The target is a biotin--[biotin carboxyl-carrier protein] ligase from Planctomycetota, possibly a single domain of it. The binder is a 63-residue minibinder.

Target sequence: MSSEFSPRDCASGSPESLAPPDPIDPAALLAASGLATFEHSSEIVSTMERAREMAITVGLPLPAAIVADRQTFGRGQQGARWWQAPGSLAVSVVLGAVDAGTPAVPLAPQPIWSLACGVALAETLALLLPTVRPRVRWPNDIEVQGKKLAGILVETAPGDRVIFGIGVNTTGSAATAPIPLRTKLTTLPDLTGRPLPRQRVLAEFLPRFFQLLRAIAADPGVLQLRYRPLCALTGQVVTIHRGGTLLRGLCRGIAADGALLLDAETGPLRVHSGSLTDPADVWRGCEPA

Starting binder: MKVYPTMEELREDLGEDAKKYSIIATPNAIFAASKEELKNRELFSRYFEPFENATPEEIRRYR

The site centres on a target strand running from T37 to S41. Around it lie D25, P26, A27 and L30, the helix bearing R50, E53 and I56, and the loop from T57 to P61. All structures and binding outcomes here are computed, and none is measured. Each step edits the baseline, the best binder so far.

Problem: What follows from M to V at position 7, I to Q at 23, R to I at 41 and L to S at 43?

Solution: These edits are expected to reduce affinity sharply. Binder M7, in the first helix, and I23, in the second strand, both rest against target P26. V7 hardly reaches it, and Q23 keeps only its backbone hydrogen bond to target H40. Binder R11 also loses its salt bridge to target D25.

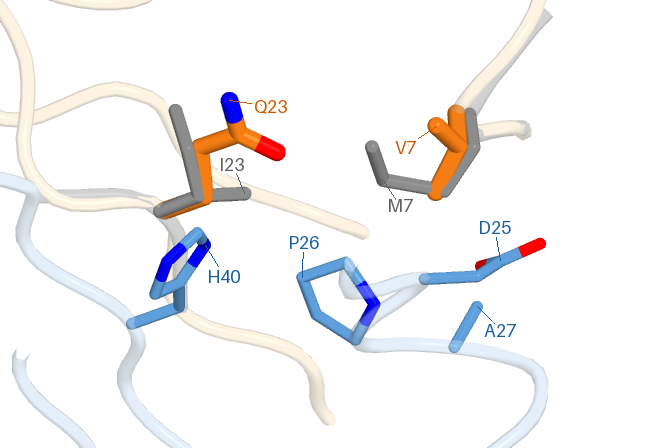
I to Q at 23 and M to V at 7 beside target D25, P26, A27 and H40, with old side chains gray, new ones orange and target residues blue. Only one of the repeated predictions is pictured each time, with dashes for its possible hydrogen bonds; a bond that most other predictions lack is treated as absent in the text.

Problem: What about A to W at position 25, N to H at 40, R to V at 41 and L to N at 43?

Solution: A large drop in affinity is predicted. In the binder strand, W25 trades alanine's contact with target L30 for one with F38. Binder M7 and I23 leave target P26 and the R11 salt bridge breaks, suggesting that the bulky ring crowds this region.

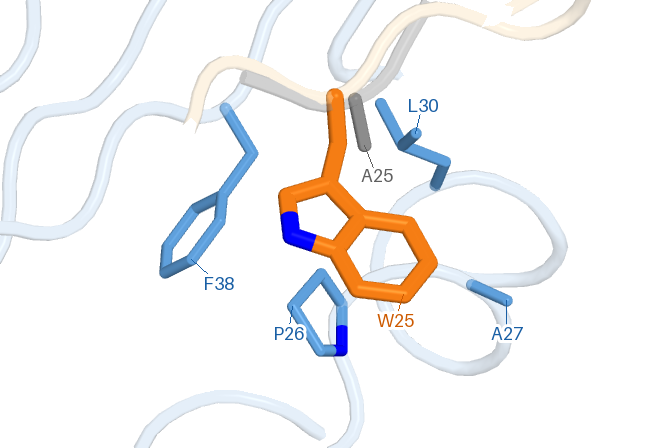
A to W at 25 with target P26, A27, L30 and F38.

Problem: How does K to H at position 39 fare?

Solution: This edit is expected to enhance affinity, and it enters the baseline. The binder's loop lysine has no lasting partner, whereas histidine lies against target E53 and hydrogen bonds to it. The shorter, stiffer side chain probably holds its polar group in place more readily.

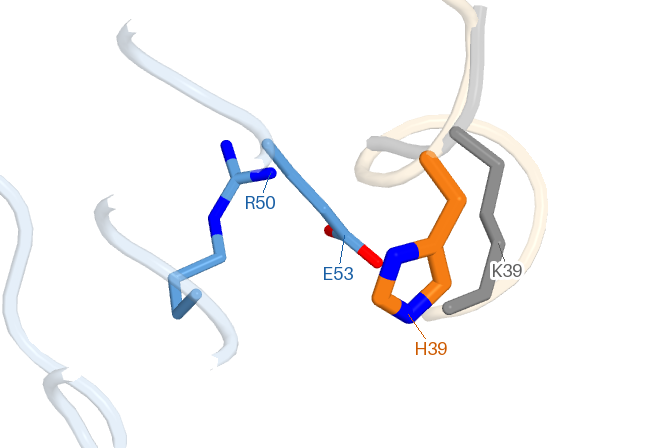
K to H at 39 with target R50 and E53.

Problem: What comes of F to Q at position 44 and I to V at 59?

Solution: Predicted affinity is about unchanged, so the baseline stays. In the binder's third helix, F44 covers target G59, L60 and P61, while Q44 instead hydrogen bonds to target R50. The gain and loss may cancel. Binder position 59 stays off the interface.

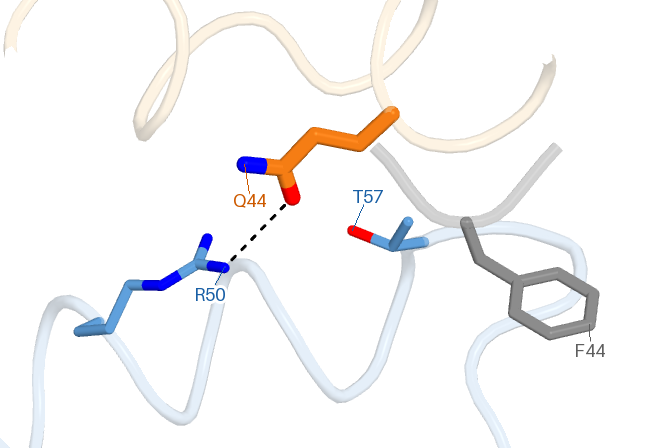
F to Q at 44 with target R50 and T57, the old binder overlaid on the new pose.

Problem: What happens with Y to S at position 21, I to Y at 23, L to W at 38 and F to Y at 48?

Solution: The set is expected to reduce affinity greatly. In the baseline, binder I23, L38 and F48 meet target P26, R50 and L60, respectively. Enlarging them all may spoil the fit, but the variant cannot be placed reliably, so its contacts offer no explanation.

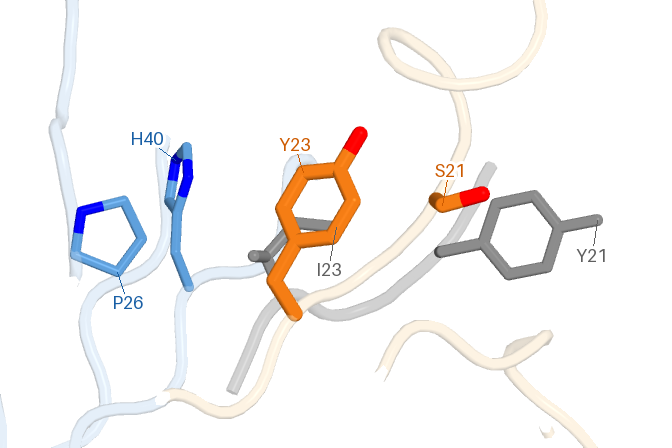
I to Y at 23 and Y to S at 21 with target P26 and H40.

Problem: How do S to G at position 45 and P to K at 50 compare with the baseline?

Solution: They are expected to enhance affinity, and both are kept. Neither third-helix position makes a firm contact before or after. However, binder R41 gains target T57, F48 gains G59 and M7 gains A27, while F44 leaves the target loop. The edits may act indirectly by resettling the helix.

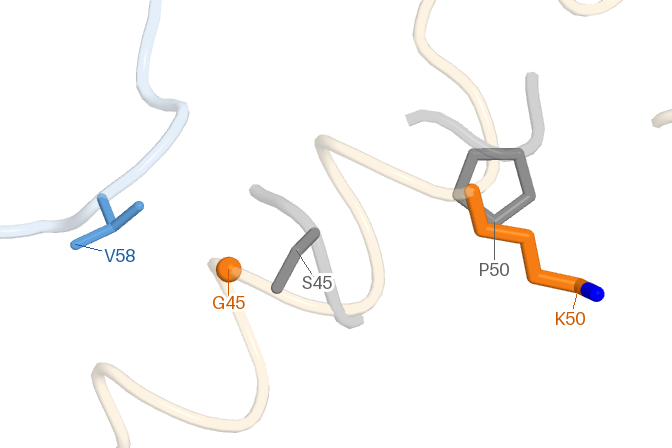
S to G at 45 and P to K at 50 with target V58.

Problem: What do T to Y at position 26 and H to K at 39 do?

Solution: Together they are expected to reduce affinity. Binder Y26 reaches from the strand to target P61, but K39 gives up the hold on target E53. That reverses an edit already favored alone, making it the likelier cause.

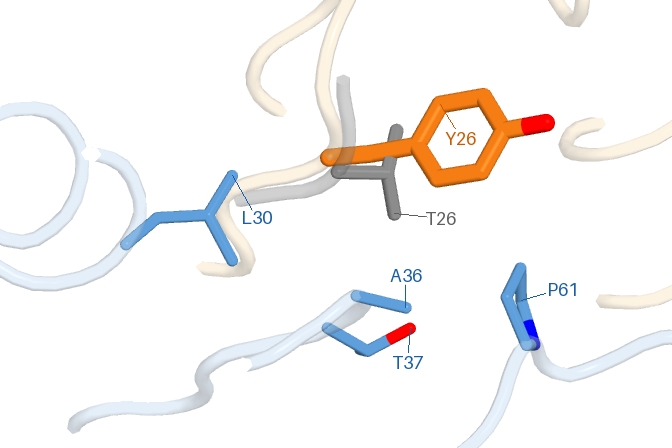
T to Y at 26 with target L30, A36, T37 and P61.

Problem: And M to I at position 7 with N to F at 53?

Solution: Modelled affinity falls. Binder I7 meets target P26 and A27 just as methionine does, and binder loop position 53 stays clear of the target. The contacts do not explain the decline.

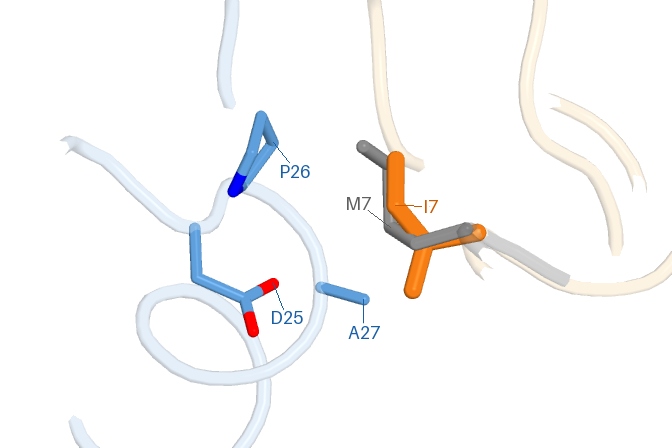
M to I at 7 with target D25, P26 and A27.

Problem: What is the effect of E to L at position 49?

Solution: No real change in affinity is expected, and the edit is not kept. Leucine in the binder's third helix reaches target G59, where glutamate has no stable contact. Touching this glycine apparently adds little.

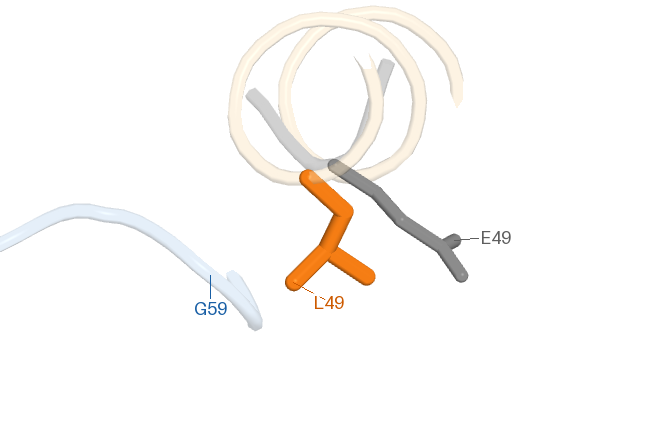
E to L at 49 with target G59.

Problem: What results from M to E at position 7, A to I at 18, P to K at 27 and H to K at 39?

Solution: The combination is expected to reduce affinity. Binder E7 hydrogen bonds to the backbone of target A27 but puts negative charge beside target D25, which loses its salt bridge with binder R11. K39 again releases target E53. Contacts at binder positions 18 and 27 hardly change.

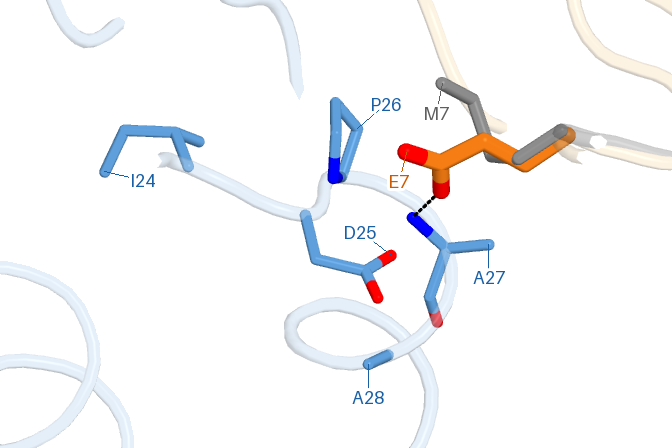
M to E at 7 with target I24, D25, P26, A27 and A28.

Problem: How does the binder respond to R to L at position 11 and A to L at 25?

Solution: Predicted affinity drops steeply. Binder L11 has no charge to pair with target D25. Binder L25 adds contacts with target A27 and L30, but I23 comes away from target P26, as it does with tryptophan at 25. Either loss could contribute.

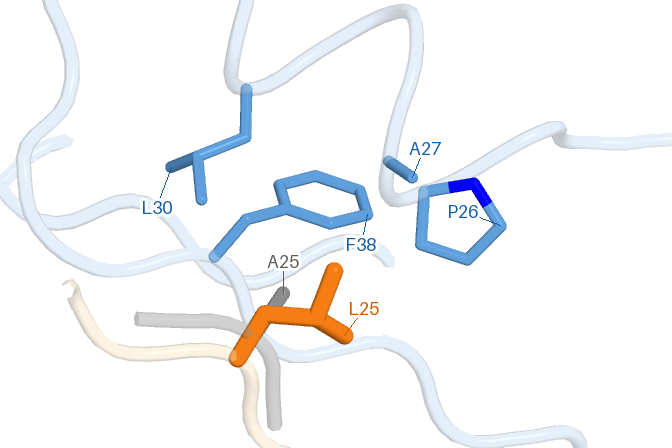
A to L at 25 with target P26, A27, L30 and F38.

Problem: What about D to E at position 13, S to L at 22, P to K at 27 and F to Q at 44?

Solution: These edits are expected to enhance affinity, and all join the baseline. In the binder strand, L22 replaces serine's hydrogen bond to target S41 with packing against target E39 and R50, probably along their nonpolar stems. Binder Q44 hydrogen bonds to R50, which F44 by now only grazes. Binder E13 and K27 add no firm contact, and no single edit can take the credit.

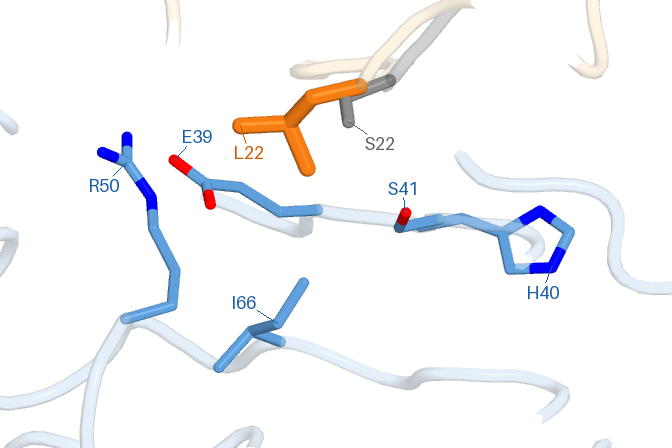
S to L at 22 with target E39, H40, S41, R50 and I66.

Problem: What follows from M to E at position 7 and I to R at 24?

Solution: A much lower affinity is predicted. Binder I24 lies against target E39. R24 forms a salt bridge there but also approaches the positive target R50. Binder E7 abandons target P26 and sits near the negative D25. Repulsion at both places may outweigh the new bridge.

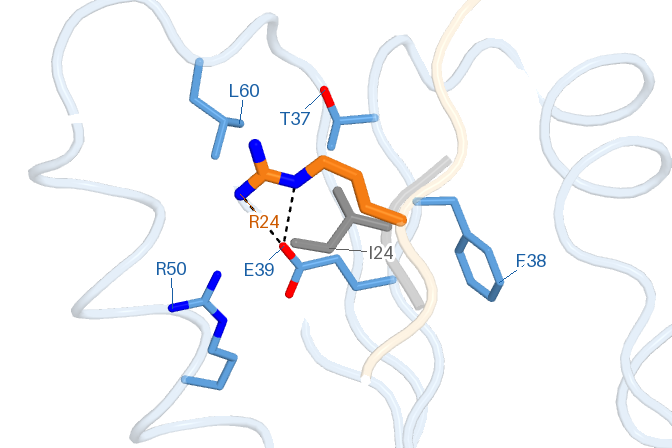
I to R at 24 with target T37, F38, E39, R50 and L60.

Problem: How do L to R at position 22 and A to L at 25 fare?

Solution: The pair is expected to reduce affinity. Binder R22 bridges to target E39 but exchanges leucine's packing against target R50 for a like-charge encounter. Binder L25 gains target A27, while M7 leaves target P26 and R11 parts from D25.

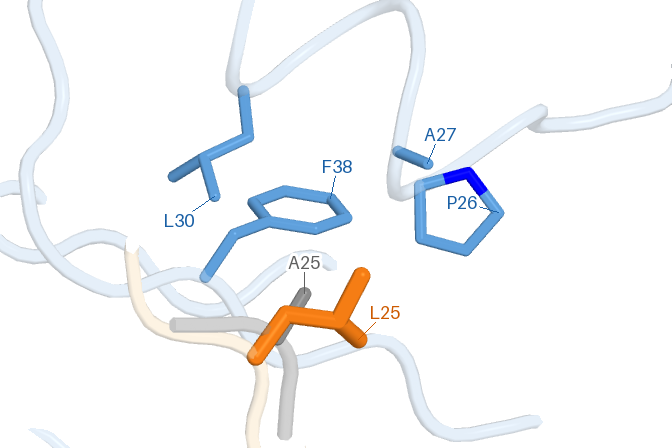
A to L at 25 with target P26, A27, L30 and F38.

Problem: What comes of T to D at position 26, R to T at 41, Q to W at 44 and F to W at 48?

Solution: They are expected to reduce affinity substantially. Binder W48 extends to target T37 and P61, while D26, like threonine, only skims the surface. T41 loses arginine's hydrogen bond to the backbone of target I56, and W44 loses glutamine's to target R50. The wider aromatic contact apparently fails to compensate.

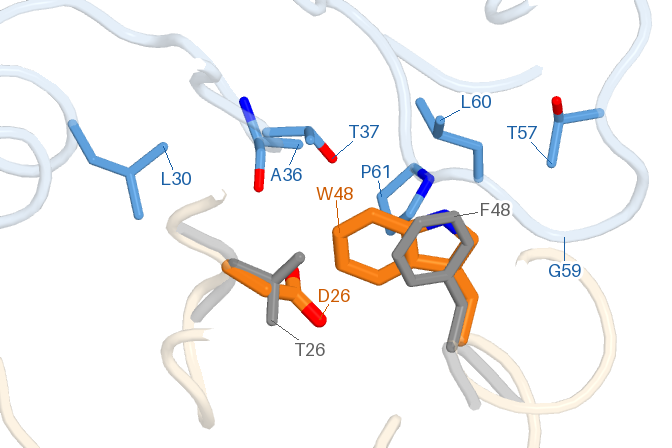
F to W at 48 and T to D at 26 with target L30, A36, T37, T57, G59, L60 and P61.

The best design overall carries D to E at position 13, S to L at 22, P to K at 27, K to H at 39, F to Q at 44, S to G at 45 and P to K at 50. Its predicted affinity is far above that of the start, and its interface is modelled with confidence.

Final binder: MKVYPTMEELREELGEDAKKYLIIATKNAIFAASKEELHNRELQGRYFEKFENATPEEIRRYR

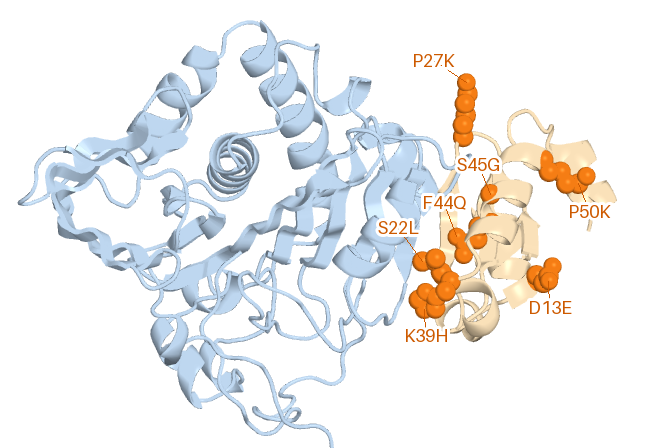
The final complex, with the target pale blue, the binder pale orange and side chains that differ from the start as orange spheres.

The predictions favor a binder strand that pairs with target H40 and F38 through the backbones of I23 and A25. Nonpolar binder M7, I23 and a small A25 surround target P26, and positive R11 meets target D25. Aliphatic binder L22 and I24 cover target E39. Binder H39, R41 and Q44 supply hydrogen bonds to target E53, the I56 backbone and R50, respectively, while F48 lies along the target loop. Only H39 is supported by an edit made alone.

The predictions disfavor designs with acid at binder position 7, arginine at 22 or 24, bulk at 25 or lysine at 39. A new contact near target E39 or P26 seems a poor trade when it brings like charges together or displaces existing packing.